# Mutations in an antibody Fv designed against a KTSC domain-containing protein

The target, a KTSC domain-containing protein from Winslowiella: MKRRSVNSSKIHTVAYDMENKLLEIEFQQRDIYRYQQVPLTVFHLLMAAESKGQFFAENIRHHYPANRIG

The starting design, an antibody Fv with heavy and light variable domains: VH: EVQLQESGPGLVKPSETLSLTCTVSGFSLTSYYVSWVRQPPGKGLEWLGVMGTSGLKAYNSVFKSRLTISKDNSKNQVSLKLSSVTAADTAVYYCARLDSESFTYDYWGQGTLVTVSS VL: DIVLTQSPDSLAVSLGERATINCRASESLIMLDFTRLHWFQQKPGQPPKLLIYRASNRASGIPDRFSGSGSRTDFTLTISSLQAEDVAVYYCHQTYKDPFTFGGGTKVEIK

Modelled complex:
């Protein structure tokens, strides 16, 4: 799973595993969360969003099974 | 068979609200996203926004203040409302199914022309 | 906004000859191994039809004569042997950054 920096005040890096539908988000505080069952289209919309922090809060944070991994 | 069909008034007065419905068949709105795209006469295509399976919405930021996309899963309908229209909003309006793997539009409706004129 | 510049604006090609259409993006379209550049065909009075997604993948039912290549900012659609049914306008489209934008189109005709 390749991790990439993004331009966001809240999110530092993002990684996505298309085969297993796993989304990993590293926040600017450096905590890392893994979100399960995230459709590829949700990932694409996150990466395209004008505000990735707002998109995450509204569409991801409470919508998928998640655990902290780092 | 996957099908999408746009419907609505062909003529809208300036400053009023353009309202369109996309009726889908052959797939479920709980399984696929639907985007709205428009094409002014003789010009290129312009993405407006998308309606997701769980109610997720994304809008072209240029139109965000005037644009509302909604859906009714039981009626297989996605709706578009664009307020305060001007002549610049005259276009053929398409709805299109967004495929998750390609992240682009694999099936399109036939389009409906909306003319903004006094 | 990401600007997609297509060239040429129009192209006349003899039946059975190669047609080549270029699309240049104002910034890189690659995110996490995904290239967010697609190609559509549009015939008069019809909706667009997906030909190529993510730069190089043929959509279902699209003949082998259509192929896409390129990376980052420079992309090419190739029709290896032009058929009469390929007369259309071709658009590149990016889904990398909001607003999602289209190129200005390339009209392909038979010479």
């Amino acid at each position: 799973m390749k991790r990439r920096s993004v331009n966001s005040s809240k999110i530092h890096t993002v990684a996505y595993d298309m085969e297993n539908k796993l989304l990993e988000i590293e926040f600017q505080q450096r905590d890392i969360y893994r979100y399960q069952q995230v459709p590829l289209t949700v990932f694409h919309l996150l990466m395209a969003a004008e505000s990735k922090g707002q998109f995450f809060a509204e569409n991801i944070r409470h919508h998928y099974p998640a655990n902290r991994i780092g | 068979e996957v099908q999408l069909q746009e419907s609505g008034p062909g003529l809208v007065k300036p400053s009023e609200t353009l309202s369109l419905t996309c009726t889908v068949s052959g797939f479920s709105l709980t399984s696929y996203y639907v985007s709205w795209v428009r094409q002014p006469p003789g010009k290129g295509l312009e993405w407006l926004g998308v309606m997701g399976t769980s109610g997720l919405k994304a809008y072209n930021s240029v139109f965000k203040s005037r644009l509302t996309i909604s859906k009714d899963n039981s009626k297989n309908q996605v709706s578009l409302k664009l307020s305060s229209v001007t002549a610049a909003d005259t276009a053929v309006y398409y709805c299109a199914r967004l495929d998750s793997e390609s992240f682009t539009y694999d099936y399109w409706g036939q389009g409906t022309l909306v003319t903004v004129s006094s | 906004d990401i600007v997609l510049t297509q060239s040429p604006d129009s192209l006349a090609v003899s039946l059975g000859e190669r047609a080549t259409i270029n699309c240049r993006a104002s910034e890189s379209l690659i995110m996490l191994d995904f290239t967010r550049l697609h190609w559509f065909q549009q015939k008069p009075g019809q909706p667009p039809k997906l030909l190529i997604y993510r730069a190089s993948n043929r959509a279902s039912g699209i003949p082998d004569r259509f192929s896409g290549s390129g990376s980052r900012t420079d992309f090419t659609l190739t029709i290896s042997s032009l058929q009469a049914e390929d007369v259309a306008v071709y658009y590149c489209h990016q889904t990398y950054k909001d607003p999602f934008t289209f190129g200005g189109g390339t009209k392909v005709e038979i010479k």

The modelled site centred on a helical stretch of the target, from T41 to A48. Heavy Y33, L98 and F103 gathered around target T41, with Y33 and F103 also reaching L45. Heavy V50 touched L45, and heavy L56 lay against target L45, F55 and N59.

Light M31, L32 and F34 together covered a largely nonpolar surface that included target F43 and M47. Light R36 hydrogen-bonded to target H44, and light D33 formed a salt bridge with target K2. Light D98 and F100 met target A48, with D98 close to the acidic E50.

Residues are numbered sequentially along each chain, not by an antibody numbering scheme. All structures and changes in binding described here were computed, and none was measured. Each step was built on, and compared with, the best design up to that point, called the baseline.

## 1. Heavy L56N

Heavy L56N was predicted to diminish binding. In CDR-H2, the leucine had rested against target L45, F55 and N59, whereas the asparagine variant could not be placed reliably on the target. Asparagine is similar in size to leucine but polar, so it was probably a poor partner for L45 and F55. The starting design remained the baseline.

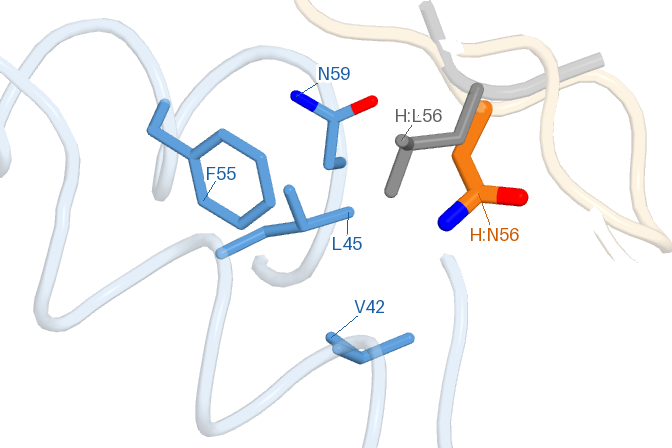
Heavy L56N beside target V42, L45, F55 and N59, with the old side chain in gray, the new one in orange and target residues in blue. Each close-up shows one of several predicted models, with close polar atoms joined by dashes; the text counts only contacts that most of the models share.

## 2. Heavy L56F and light D33G

With heavy L56F and light D33G together, computed binding went down. The model gave no dependable arrangement of the complex, so the new contacts were unknown. Phenylalanine kept heavy position 56 hydrophobic but may have been too bulky for the space by target L45 and F55. Glycine in CDR-L1 removed the carboxylate that had paired with target K2. Either change could have been responsible, and neither was kept.

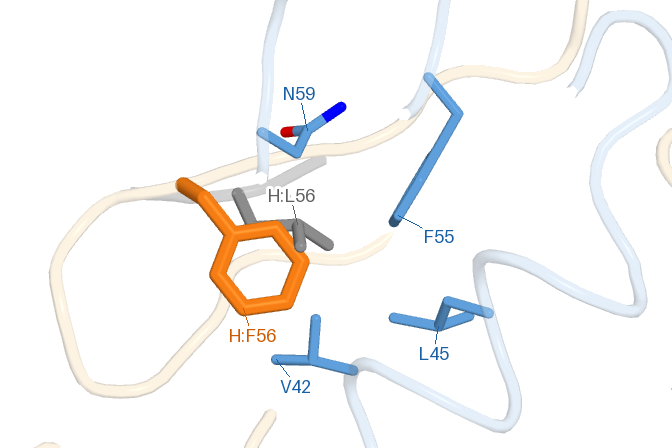
Heavy L56F with target V42, L45, F55 and N59.

## 3. Light M31L and light R36Q

The modelled interface improved with light M31L and R36Q, both in CDR-L1. Light M31 had contacted target M47, and the leucine reached H44 as well. Light R36 had both packed against target H44 and hydrogen-bonded to it, while the glutamine retained only the hydrogen bond.

A branched, less flexible side chain may have fitted the helix surface better, and a neutral amide could satisfy the histidine without holding a charge beside it. The two contributions could not be separated. Both mutations entered the baseline.

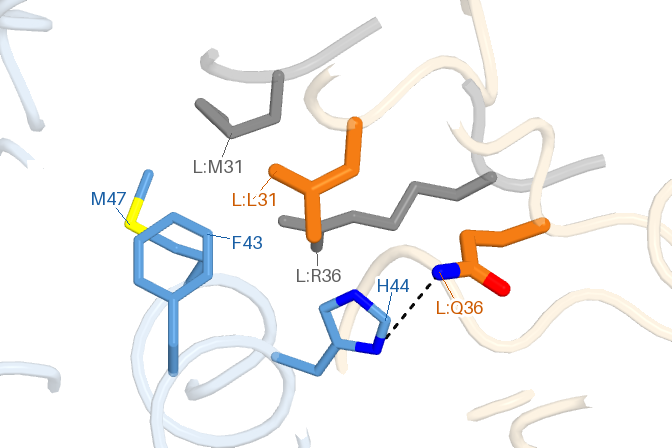
Light M31L and R36Q with target F43, H44 and M47.

## 4. Heavy S100V and light F100L

The variant combining heavy S100V and light F100L was predicted to bind more weakly. In CDR-H3, serine had only grazed target T41, and valine made similarly marginal contact with L40 and T41. In CDR-L3, the phenylalanine had lain against target L45 and A48, but leucine merely brushed A48. Heavy L56 also lost its contact with L45.

New light-chain contacts with target K2 and R4 evidently did not compensate. Thinner coverage of L45 was a plausible cause, although the pair did not isolate it. The baseline was unchanged.

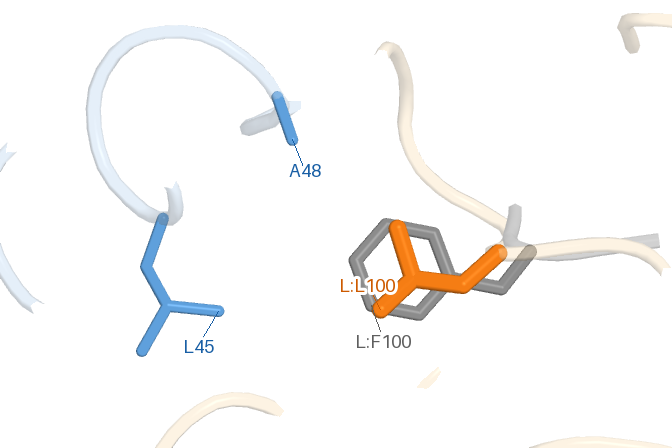
Light F100L with target L45 and A48.

## 5. Heavy Y33S

Heavy Y33S was inferior by the score and was discarded. The CDR-H1 tyrosine had covered target T41 and L45, which sit one helical turn apart. With serine, the position of the Fv on the target became uncertain. Serine keeps a hydroxyl but lacks the ring, which suggested that the tyrosine's reach and broad packing surface were what mattered.

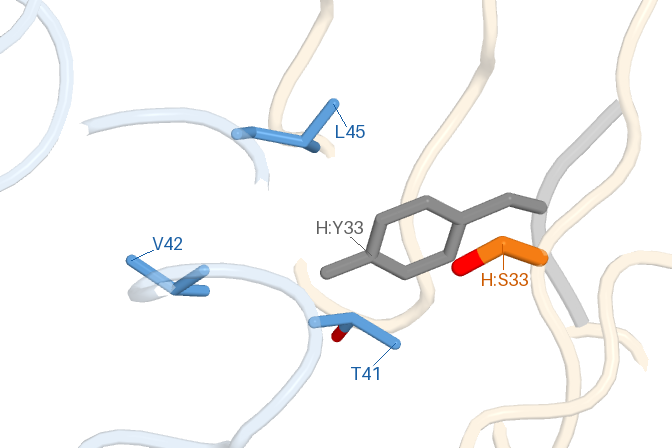
Heavy Y33S with target T41, V42 and L45.

## 6. Heavy Y33R

Computed binding fell sharply with heavy Y33R. Again, no trustworthy model of the complex emerged. Arginine is long enough to span the distance to target T41 and L45, but it brings a flexible chain and a positive charge to an uncharged patch. Length alone apparently could not replace the aromatic ring, and the baseline kept Y33.

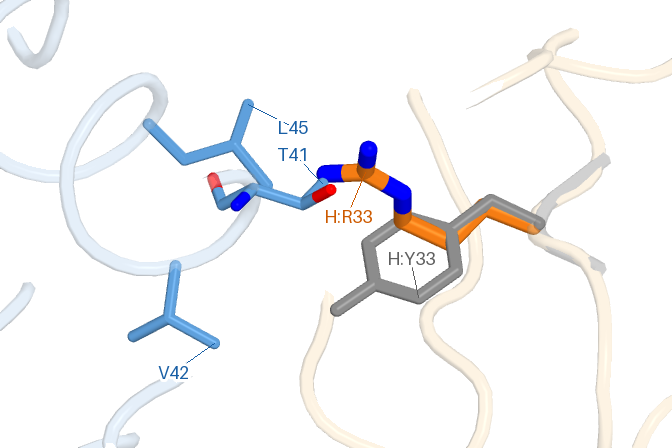
Heavy Y33R, laid onto the earlier design's pose, with target T41, V42 and L45.

## 7. Light D98Q

Light D98Q was predicted to boost binding. The CDR-L3 aspartate had formed a backbone-to-backbone hydrogen bond with target A48, but its carboxylate sat near that of target E50. Glutamine preserved the backbone bond, removed the pairing of like charges and added packing against A48. Relief of repulsion and the extra contact were both likely contributors. This single mutation was carried forward.

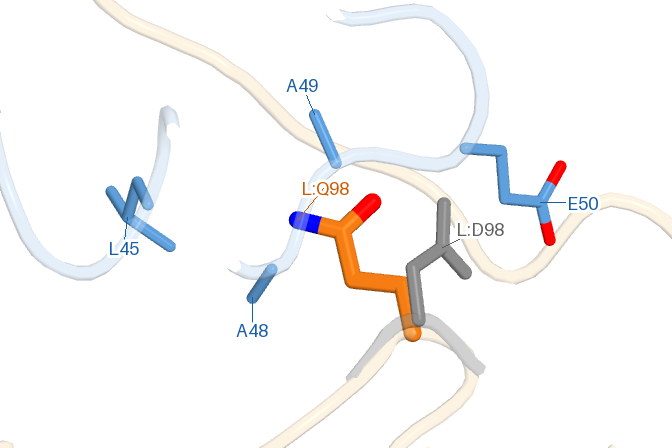
Light D98Q with target L45, A48, A49 and E50.

## 8. Heavy F103M

The modelled interface deteriorated with heavy F103M. This CDR-H3 phenylalanine had spanned target T41, H44 and L45, in the middle of the site. Methionine gave up those contacts and settled against L40 instead. Although still hydrophobic, the narrow, flexible side chain seemed unable to cover the helix as a flat ring did. The mutation was not retained.

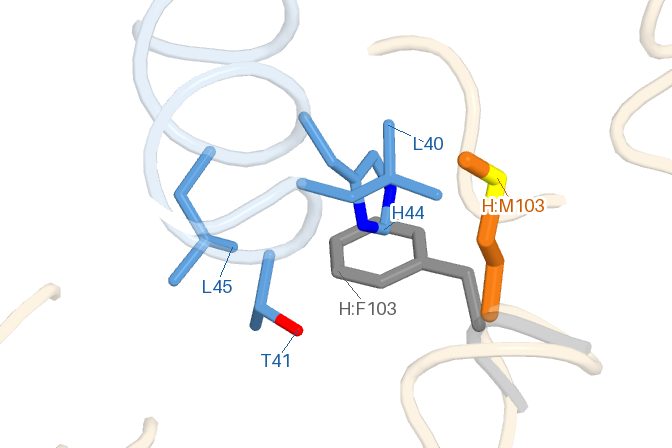
Heavy F103M with target L40, T41, H44 and L45.

## 9. Heavy F103L and light L31F

Together, heavy F103L and light L31F were predicted to weaken binding substantially. Leucine at heavy 103 kept contact with target H44 and picked up L40, but no longer reached T41 or L45. Phenylalanine at light 31 touched target F43, H44 and M47, just as the baseline leucine did. Elsewhere, light T95 gained a backbone hydrogen bond to H44, and light F34 lost contact with L40.

The loss of T41 and L45 echoed step 8 and pointed to the missing heavy-chain ring, though the added bulk at light 31 may also have cost something. The baseline stood.

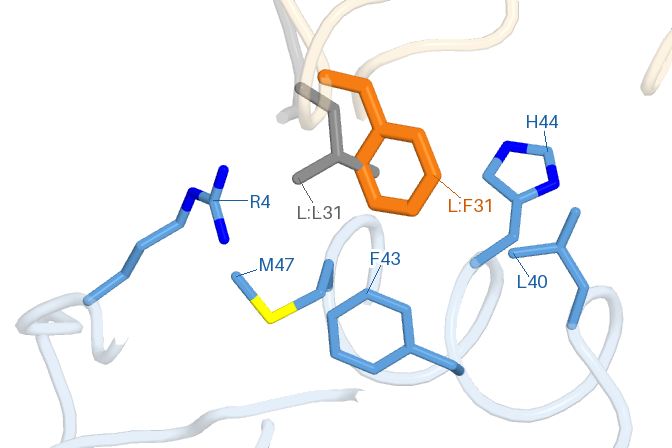
Light L31F with target R4, L40, F43, H44 and M47.

## 10. Heavy Y33D and light L31M

The combination of heavy Y33D and light L31M was far inferior by the score. Aspartate made only glancing contact with target T41 and L45, where tyrosine had packed. The restored light-chain methionine met H44 and M47 but not F43. Heavy F103 also shifted from T41 and L45 toward L40, and heavy S61 lost a hydrogen bond to target E50, while light T95 and F100 gained contacts with H44.

Given steps 5 and 6, replacing the tyrosine with a short, charged residue was the likelier cause, but the reversion could have contributed. Both mutations were dropped.

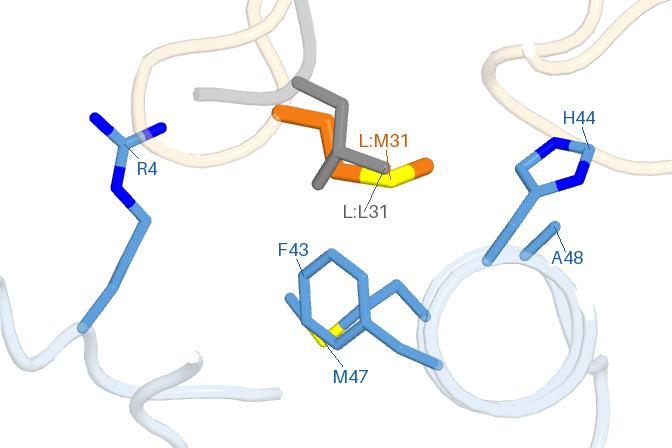
Light L31M with target R4, F43, H44, M47 and A48.

## 11. Light L31V and light Q98L

Light L31V with light Q98L left computed binding essentially unchanged. The shorter valine kept target M47 but lost F43 and H44. Leucine at light 98 reproduced both the backbone hydrogen bond and the packing that glutamine had made with A48. Light F34 gained contact with F43, and light F100 lost L45.

Light position 98 therefore seemed not to require an amide, although opposing effects of the two mutations could have cancelled. The baseline was retained.

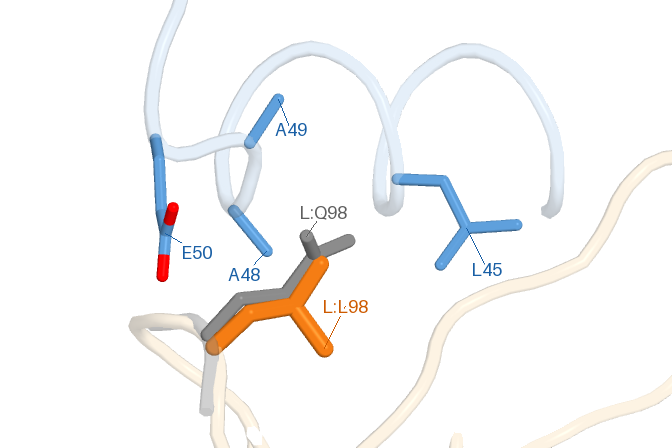
Light Q98L with target L45, A48, A49 and E50.

## 12. Light T95I and light Q98S

Computed binding went down when light T95I was paired with light Q98S. The CDR-L3 threonine had been at the margin of target A48, and isoleucine made no persistent contact with the target. Serine at light 98 kept the backbone hydrogen bond but no longer packed against A48. It may have been too short to do what glutamine and leucine did, though an effect of isoleucine on the loop was also possible. Neither mutation was adopted.

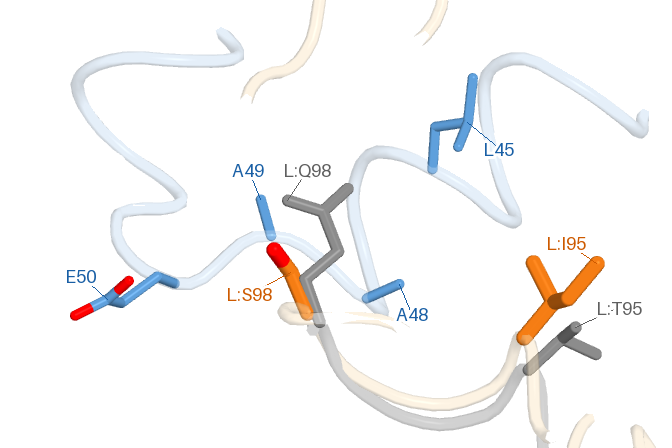
Light Q98S and T95I with target L45, A48, A49 and E50.

## 13. Light L32V and light K97N

The design carrying light L32V and K97N was predicted to bind more weakly. Valine in CDR-L1 contacted target R4 and F43, as leucine had. In CDR-L3, lysine had skimmed target A48, and asparagine skimmed both M47 and A48. These nearly identical contacts did not explain the decline, and the baseline stayed as it was.

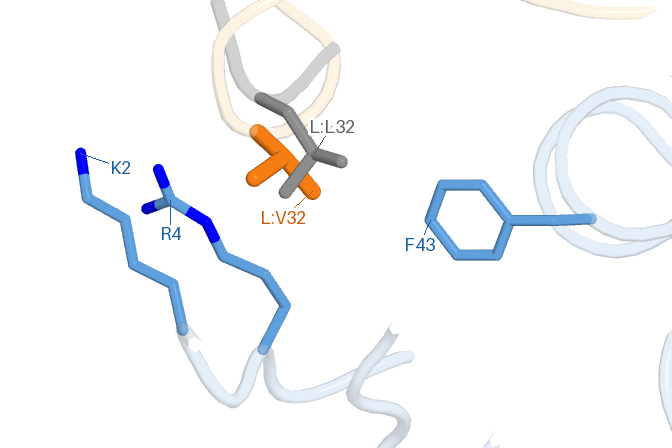
Light L32V with target K2, R4 and F43.

## 14. Light L32E

Light L32E was about level with the baseline by the score. Leucine had packed against target R4 and F43, while glutamate kept the F43 contact and formed a salt bridge with R4. The attraction may have been offset by the cost of stripping water from the charges and by the loss of nonpolar surface. Leucine stayed in the baseline.

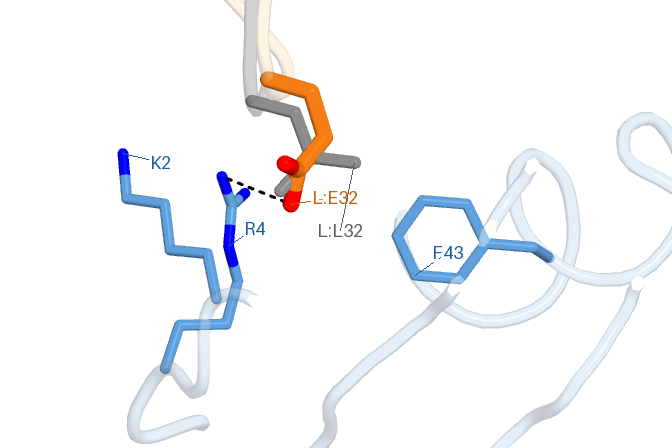
Light L32E with target K2, R4 and F43.

## 15. Heavy S54K and light F34E

With heavy S54K and light F34E, the Fv was predicted to bind more tightly. The CDR-H2 serine had made no lasting contact, but lysine packed against target Y64 and hydrogen-bonded through its backbone to H63, both loop residues. In CDR-L1, glutamate gave up the phenylalanine's contacts with target M18, L40 and H44 and made no stable new ones.

In addition, heavy K57 gained a backbone hydrogen bond to target N59, light L31 reached A48, and light L32 reached H44. The wider CDR-H2 footprint and a small resettling of CDR-L1 may have outweighed the lost packing, but neither mutation was tested alone. Both joined the baseline.

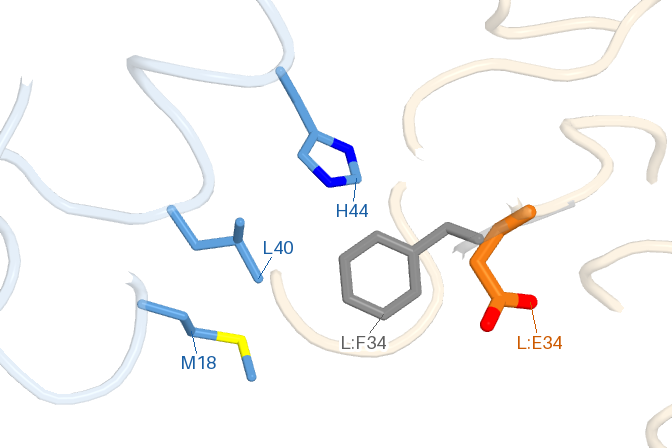
Light F34E with target M18, L40 and H44.

## 16. Light F100L

On its own, light F100L was predicted to diminish binding greatly. The phenylalanine had covered target L45 and A48, whereas leucine held no consistent contact. The effect extended to CDR-L1, where light L31 lost A48, L32 lost H44 and D33 lost its salt bridge with K2. The ring appeared to help seat the light chain on the helix, in keeping with step 4. The mutation was rejected.

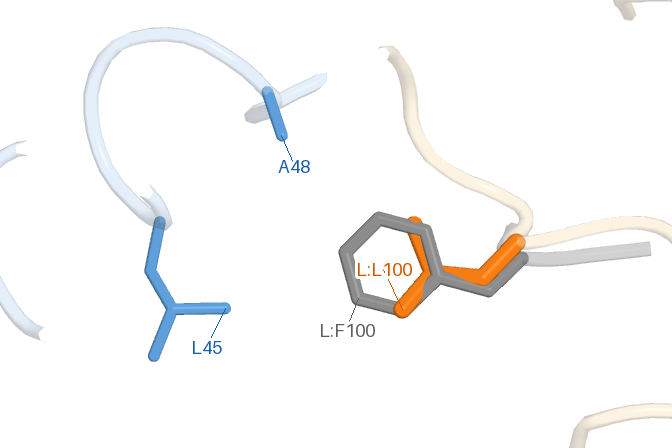
Light F100L with target L45 and A48.

## Final design

The best design was that of step 15, carrying heavy S54K and light M31L, F34E, R36Q and D98Q. It was far superior to the start by the score, and its interface was modelled with confidence.

Its sequence: VH: EVQLQESGPGLVKPSETLSLTCTVSGFSLTSYYVSWVRQPPGKGLEWLGVMGTKGLKAYNSVFKSRLTISKDNSKNQVSLKLSSVTAADTAVYYCARLDSESFTYDYWGQGTLVTVSS VL: DIVLTQSPDSLAVSLGERATINCRASESLILLDETQLHWFQQKPGQPPKLLIYRASNRASGIPDRFSGSGSRTDFTLTISSLQAEDVAVYYCHQTYKQPFTFGGGTKVEIK

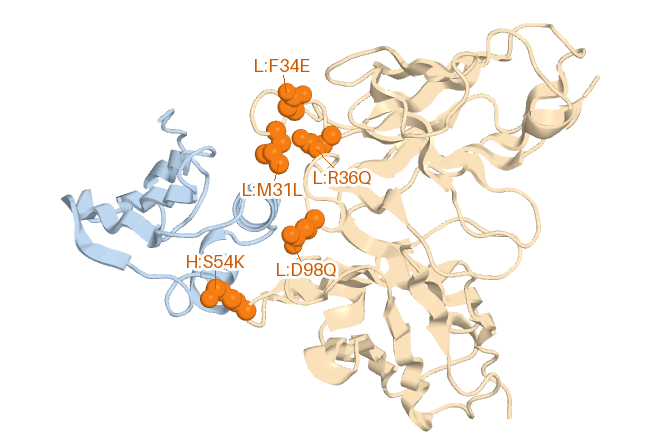
The final complex, with the target in pale blue, the binder in pale orange and the side chains that differ from the start as orange spheres.

## What the predictions favored

The predictions favored aromatic coverage of the target's T41 to A48 helical face. Heavy Y33 lay on T41 and L45, heavy F103 on T41, H44 and L45, and light F100 on L45 and A48. Every variant that replaced one of these rings scored lower, even when the substitute was hydrophobic. Aliphatic side chains completed the core, with heavy L56 against V42, L45, F55 and N59, and light L31 and L32 around M47.

At light 98, the models preferred an uncharged side chain long enough to pack on A48, alongside the backbone hydrogen bond. At the edges, the best design paired light D33 with target K2 and R4, and extended heavy K54 and K57 toward Y64, H63 and N59, although these contacts were not tested individually.

The changes to avoid, by these predictions, were losing any of the three rings, placing asparagine at heavy 56, and setting an acidic residue at light 98 beside target E50. An added salt bridge to R4 brought no computed gain by itself.